A phenylalanine on a strand of the target, a DUF3237 domain-containing protein, sits among aliphatic side chains in a site bordered by charged residues. The binder is a nanobody. All structures and effects on binding here are computed, and none has been tested by experiment.

Target sequence: MPTLTSLCTIVVTLDFTPIGKVGTGLRIDVPFSGVATSSHWDGERPVEGVDYVTIDGNGIQQLDIRGRIGTGKEVVSYRAVGRGNEAGPMELLVFETANEELAHLNSTIAVAVGSVDGNQLTLDVSAVER

Starting nanobody: DVQLVESGGGLVQPGGSLRLSCAASGFTDDYPLMGWFRQAPGKEREFIGAIFWDAGATYYADSEQGRFTISRDNSKNTLYLQMNSLRPEDTAVYYCAKGNGKSIYYLSEKVYDYWGQGTLVTVSS

This is the structural model for those sequences.
């Protein structure tokens, strides 16, 4: 059975850019910004990105996320896919970074569970370990 | 001033139909989100459905069984809730609500900034 090890907590403010009703459903781009905290670094690191959301005909939020944690030589890019509802998103994440101290993320698969309060999302991210 | 005024409530027999209206005024938002909620006596307010006004896309609570339809009339700034096949369990005060579209979490009351005073629907034989 795989185990989960805490990786970081992401707290972001969500904004919302409607694209409109298209063949796959209601398309919405959700820019976000905030911070991440982790035992892998000191303090808060900035988070920015966009969730390219489709709300399908059944009301399920289909999530497609591109984001970054940190800046400069410490930057980590990530991609996530997920599903969302009133309780918040659940996501699968993969990472890319050229930073040597975080290089283990390049081979890491993570999962996350989020909770939403108004326009603020708190996302608890855990690495999947063998 | 954003104002929301519901109307169309009343007494109806089981199996009947009723159309609620929500007259809206004072909007300046580019992408309004509008919703319908209801609160039965002694119960928490529950989500019925929502519309992203400009797109015309409508979404309904999972518990809704296709009996309710949300529509809008842009020329009158009016939101509608058509209710069919009414049951005694549908007895409640019905509220319309408006958000600014800053969230995709349209089921949550927290994304709606303005609320009407409500209109009572009683379904009784």
């Amino acid at each position: 059975m795989p185990t989960l090890t805490s990786l970081c907590t992401i707290v972001v403010t969500l904004d919302f850019t409607p694209i409109g009703k298209v063949g796959t459903g209601l398309r919405i781009d959700v820019p976000f910004s905030g911070v991440a905290t982790s035992s892998h670094w000191d303090g808060e690191r900035p988070v920015e990105g966009v969730d390219y959301v489709t709300i399908d005909g059944n009301g399920i939020q289909q999530l497609d996320i591109r984001g970054r944690i940190g800046t400069g030589k410490e930057v980590v890019s990530y991609r996530a896919v997920g599903r969302g509802n009133e309780a918040g998103p659940m996501e699968l994440l993969v990472f890319e970074t050229a930073n040597e101290e975080l290089a283990h993320l390049n081979s890491t698969i993570a999962v996350a569970v989020g909770s939403v309060d108004g326009n603020q999302l708190t996302l608890d991210v855990s690495a999947v370990e063998r | 001033d954003v104002q929301l005024v519901e109307s169309g409530g009343g007494l109806v027999q089981p199996g009947g139909s009723l159309r609620l209206s929500c007259a809206a005024s004072g909007f300046t938002d580019d992408y309004p989100l509008m919703g319908w909620f209801r609160q039965a006596p002694g119960k928490e307010r529950e989500f019925i459905g929502a519309i992203f006004w400009d797109a015309g896309a409508t979404y309904y609570a999972d518990s809704e069984q296709g009996r309710f339809t949300i529509s809008r009339d842009n020329s009158k700034n009016t939101l509608y809730l058509q209710m069919n096949s009414l049951r005694p369990e549908d007895t409640a005060v019905y509220y319309c609500a408006k958000g600014n579209g800053k969230s995709i979490y349209y089921l949550s009351e927290k994304v709606y900034d303005y609320w009407g005073q409500g209109t009572l629907v009683t379904v009784s034989s």

Numbering runs sequentially along each chain, not by an antibody scheme. The phenylalanine is target Phe16, which binder Ile104 in CDR3 touches from the start, while CDR2 lies against target Leu26 and Ile55. Every substitution is in the binder, and each variant is compared with the parent, the best design so far.

Y31Q, K102F, L107R and K110S together rank far better, and this variant becomes the parent. Binder Phe102 trades a salt bridge with target Asp15 for packing against Phe16, Pro18 and Ile28. Ser110 likewise gives up a salt bridge, but rests on target Asp117 and hydrogen-bonds to the Gly118 backbone. Binder positions 31 and 107 keep their partners. Covering nonpolar surface plausibly helps, though no single substitution can take the credit.

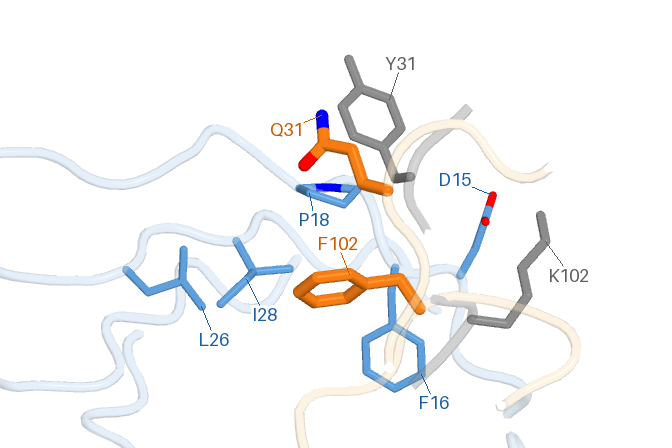
K102F and Y31Q near target Asp15, Phe16 and Pro18, with old side chains gray, new ones orange and target residues blue. These views use one predicted model apiece and draw its polar contacts as dashes; the text counts only contacts that most of the models share.

F52Y with F102K ranks worse. Binder Tyr52, in CDR2, keeps target Leu26 but loses Ile55, and Lys102 retains only Pro18 of the ring's three target partners. Both substitutions add polarity over hydrophobic surface, so either could be responsible.

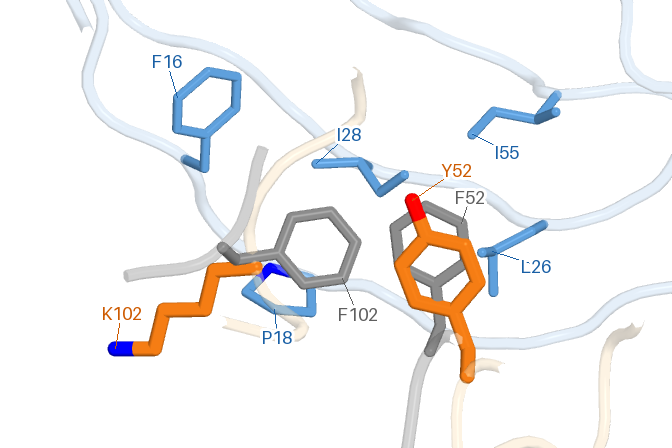
F102K and F52Y beside target Phe16, Pro18, Leu26 and Ile55.

With Y59H alone, the modelled interaction gets much weaker. The CDR2 tyrosine lies against target Ile55 and Gly59, whereas histidine only grazes them. The smaller, more polar ring apparently cannot fill the same space.

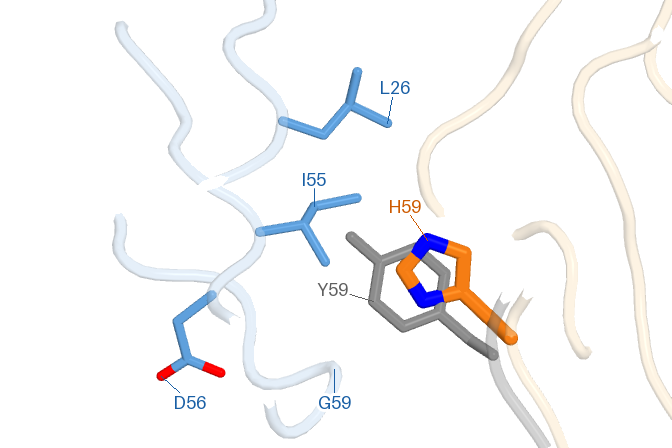
Y59H next to target Ile55 and Gly59.

Y59R plus Y106R ranks far worse, and the model finds no reliable placement for the binder. In the parent both tyrosines touch target Ile55, and binder Tyr106 hydrogen-bonds to the target Gly59 backbone. Flexible, charged arginines are probably poor cover for an isoleucine.

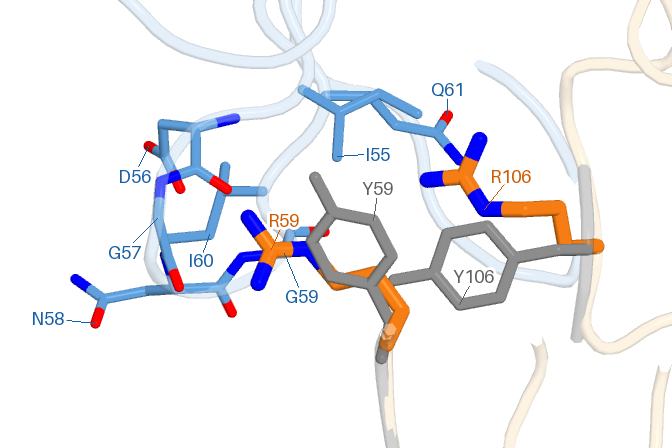
Y59R and Y106R laid onto the parent's pose, near target Ile55 and Gly59.

Combining Y105S and S108G also ranks far worse, leaving the pose uncertain. The parent's Tyr105 spans target Leu14, Phe16, Gly88, Pro89 and Val116, while its Ser108 hardly reaches Glu86. Losing the ring is the likelier cause, although glycine may also loosen CDR3.

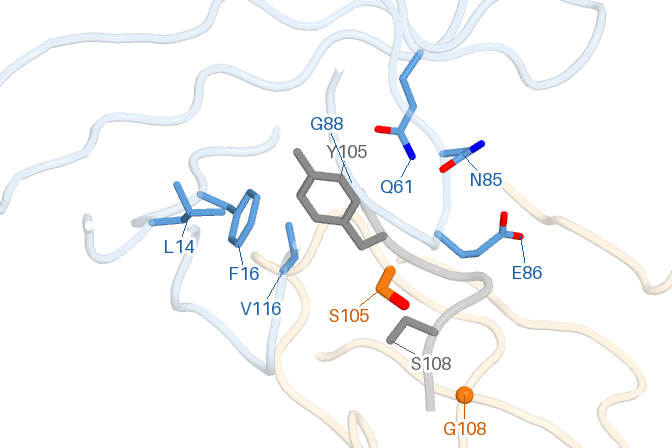
Y105S and S108G with target Leu14, Phe16, Glu86 and Val116.

F102K and Y106L make the modelled interaction much weaker. No dependable pose remains to inspect, but the pair removes both the ring over target Phe16 and the hydroxyl available to the target Gly59 backbone.

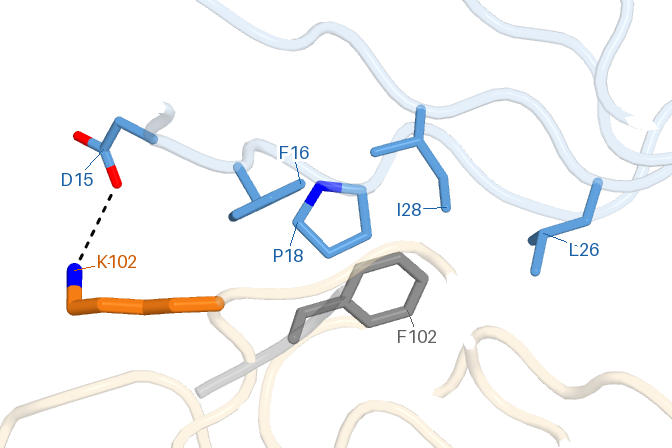
F102K near target Asp15, Phe16 and Pro18.

A55Q ranks better and is carried forward. Alanine at this CDR2 position scarcely reaches target Lys21 and Leu26, and glutamine packs against both. The gain belongs to this one substitution, probably because a longer side chain closes the gap while its amide tolerates solvent.

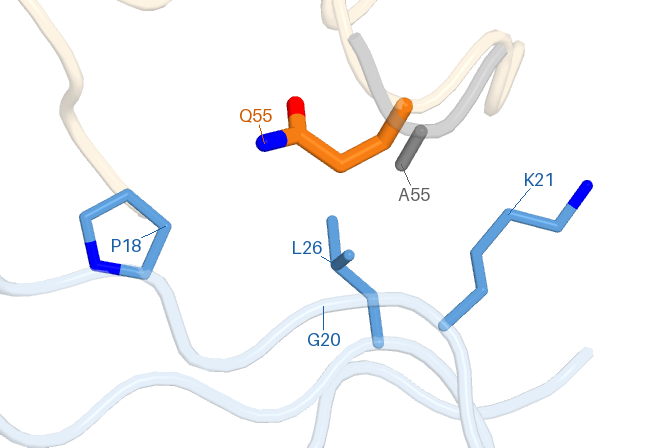
A55Q beside target Lys21 and Leu26.

The variant with A57E, Y105F, R107K and S110Y ranks far worse. Binder Glu57 gains a salt bridge to target Lys21, but the pose shifts and binder Gln55 loses that lysine. Phe105 lacks the tyrosine's contacts with target Gly88 and Pro89, and Tyr110 abandons the hydrogen bonds to target Gly118. The new charge pair evidently does not make up for the rest.

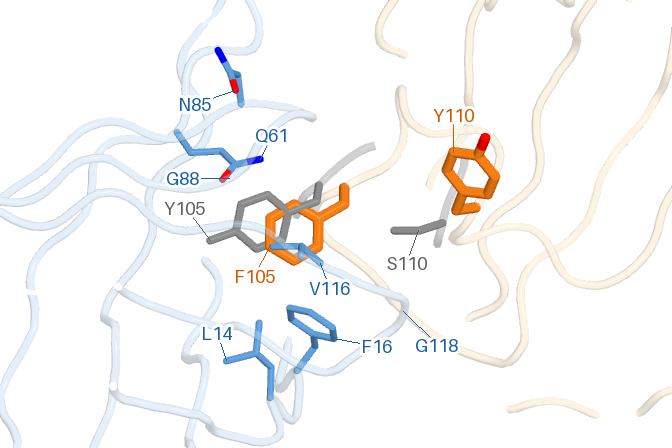
Y105F and S110Y near target Leu14, Val116 and Gly118.

Under G56P, Y105H, R107D and V111L, the modelled interaction weakens sharply and no pose is convincing. Aspartate puts a negative charge where the binder's arginine meets target Glu86, histidine shrinks a well-packed ring, and proline may strain CDR2. Any of these could contribute.

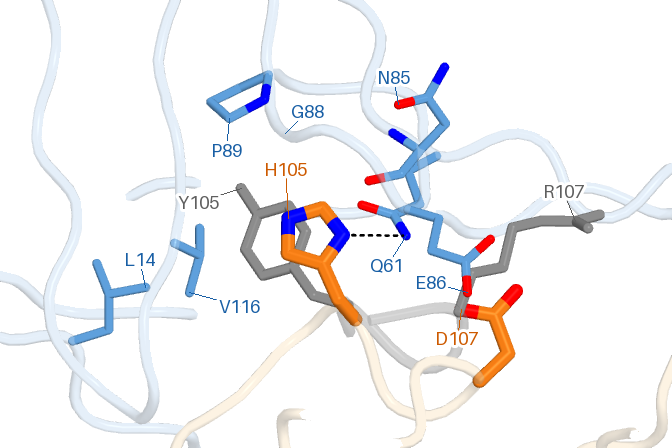
Y105H and R107D with target Leu14, Glu86 and Pro89.

D29S, Q55I, F102N and S110K together rank far worse. The new isoleucine touches target Gly20 in place of Lys21 and Leu26, and binder Asn102 keeps target Pro18 but loses Phe16 and Ile28. Lys110 restores the salt bridge to target Asp117 at the expense of the Gly118 hydrogen bonds. Binder position 29 makes no lasting contact either way.

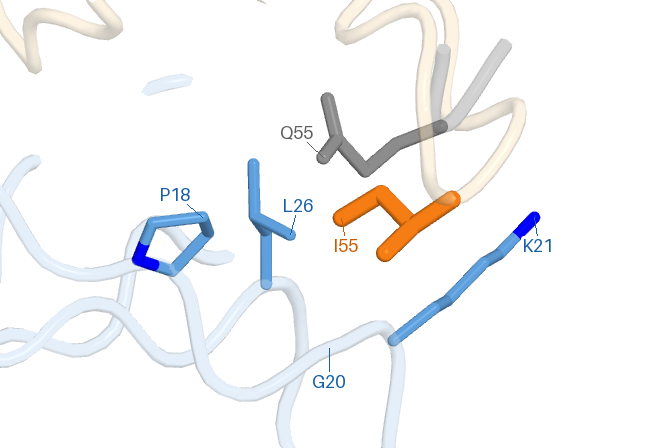
Q55I near target Gly20, Lys21 and Leu26.

Q31D, Q55I, Y106V and S110K also give a far worse rank. The pose moves, and binder Val106 meets target Glu86 instead of Ile55 and Gly59. Asp31 in CDR1 leaves target Pro18, and binder Phe102 and Ile104 both come off target Phe16. Packing by the new isoleucine and a salt bridge from Lys110 do not appear to compensate.

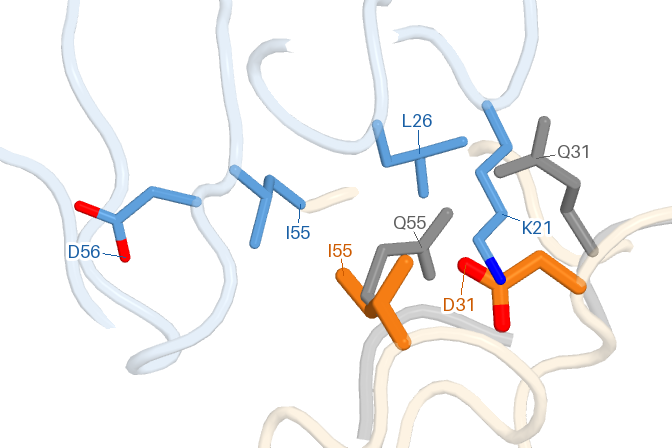
Q55I and Q31D near target Lys21, Leu26 and Ile55, with the parent laid onto the new pose.

I104Y with S108L makes the modelled interaction much weaker. Binder Tyr104 keeps all the isoleucine's partners and adds target Val30, and Leu108 settles against target Glu86, so the local contacts do not explain the drop. Extra bulk may displace neighbours, since binder Phe52, Gln55 and Tyr105 each lose a contact.

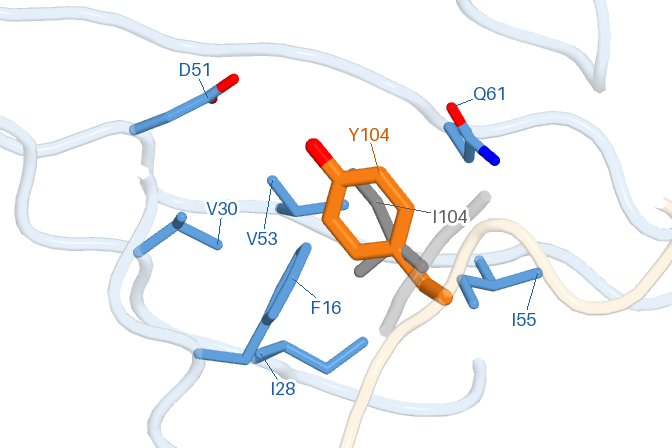
I104Y among target Phe16, Ile28, Val30, Val53 and Gln61.

With G101Q and F102N, the modelled interaction gets stronger, and both pass into the parent. Binder Asn102 again touches only target Pro18, but Gln101 now reaches target Phe16, which the glycine does not. Binder Phe52 adds target Ile28, and Tyr59 adds target Leu26 and a hydrogen bond to the Ile55 backbone. Glutamine seems to take over part of the lost ring's job.

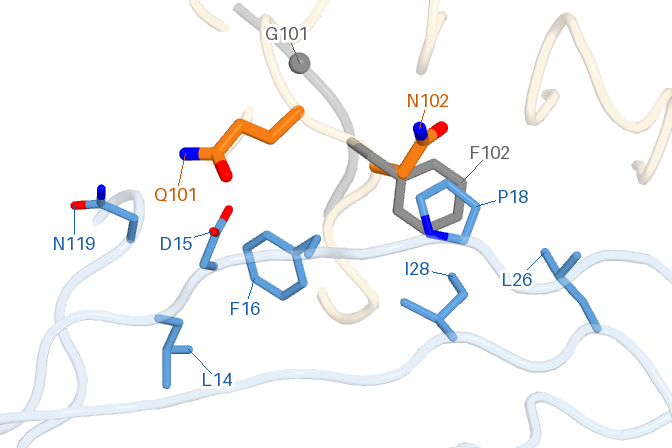
F102N and G101Q beside target Phe16, Pro18 and Ile28.

F52Y, Q55V, Q101G and R107Q rank far worse as a set. Binder Gly101 gives up target Phe16, Val55 falls short of packing against target Lys21 and Leu26, and Gln107 loses the arginine's hydrogen bond to the target Gly59 backbone. Tyr52 keeps the same partners. The result fits a need for reach at binder positions 55 and 101 without isolating either.

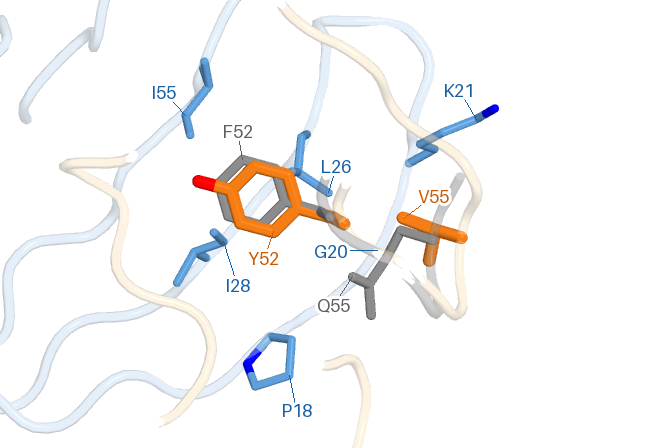
F52Y and Q55V with target Lys21, Leu26, Ile28 and Ile55.

A variant carrying G56N, Q101T, S103M and I104V ranks worse. Binder Thr101 and Met103 leave target Phe16 for Asn119 and Pro18 respectively, and the shorter Val104 loses target Ile55. Asn56 stays marginal. Binder Asn102 picks up target Phe16, apparently too little to offset the thinner packing.

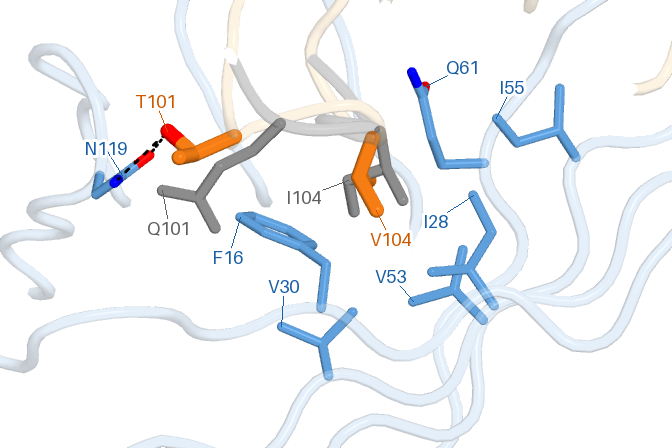
I104V and Q101T near target Phe16, Ile55 and Asn119.

Q55Y and Y106Q leave the modelled interaction much weaker, with no trustworthy pose. Glutamine may not reproduce the fit of binder Tyr106 against target Ile55 and Gly59, and a ring at binder position 55 may crowd target Lys21.

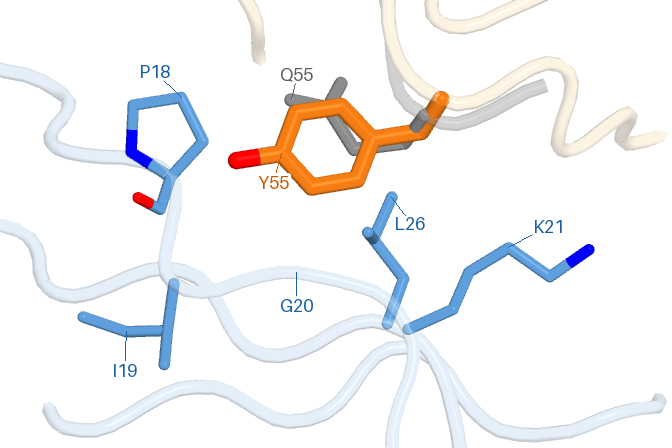
Q55Y laid onto the parent's pose, near target Lys21 and Leu26.

Together, Q55T, S103T, Y105F and R107Y rank worse. Binder Tyr107 gains hydrogen bonds to target Gln61 and the Asn85 backbone while losing the one to Gly59. Thr55 loses target Leu26, Thr103 only brushes target Phe16, and Phe105 again exchanges target Gly88 and Pro89 for Phe16. The lost packing may outweigh the new bonds.

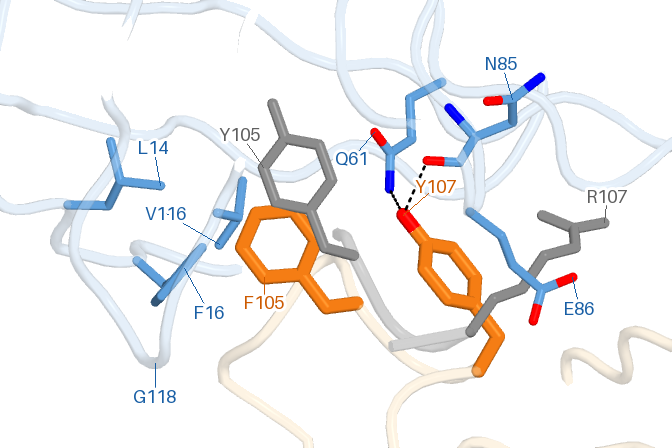
Y105F and R107Y beside target Leu14, Gln61, Asn85 and Glu86.

F52L on its own ranks far worse. Leucine keeps target Leu26 but loses Ile28 and Ile55, and binder Gln55, Ala57 and Tyr59 each lose an interaction too. Hydrophobicity alone seems insufficient here, and the broad ring probably helps seat CDR2.

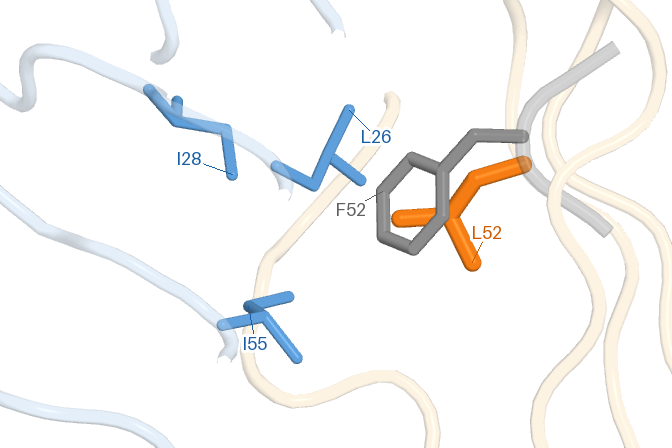
F52L against target Leu26, Ile28 and Ile55.

The best design overall is the parent that includes G101Q and F102N. It ranks far better than the start, has a confidently predicted interface, and carries Y31Q, A55Q, G101Q, K102N, L107R and K110S.

Final nanobody: DVQLVESGGGLVQPGGSLRLSCAASGFTDDQPLMGWFRQAPGKEREFIGAIFWDQGATYYADSEQGRFTISRDNSKNTLYLQMNSLRPEDTAVYYCAKGNQNSIYYRSESVYDYWGQGTLVTVSS

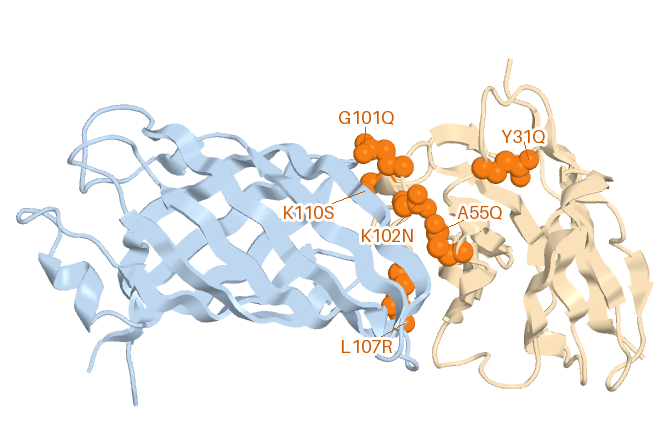
The final complex, with the target pale blue, the binder pale orange and side chains that differ from the start as orange spheres.

The predictions favor a binder that closely covers the target's hydrophobic strands around Phe16, Leu26, Ile28 and Ile55. In CDR2, where single substitutions give the clearest evidence, that means phenylalanine at 52, tyrosine at 59 and the reach of glutamine at 55. In CDR3, where the evidence comes from combined substitutions, they favor isoleucine at 104, with its backbone bonded to target Gln61, and tyrosines at 105 and 106. Target Phe16 appears to want a further partner, either binder Phe102 or, better, Gln101 paired with Asn102. At the rim, the best design sets Arg107 against target Glu86 and a small Ser110 against the target Gly118 backbone. The predictions argue against shrinking the rings at binder positions 52, 59, 105 and 106, resizing Ile104, or gaining a peripheral salt bridge at the cost of packing and backbone hydrogen bonds.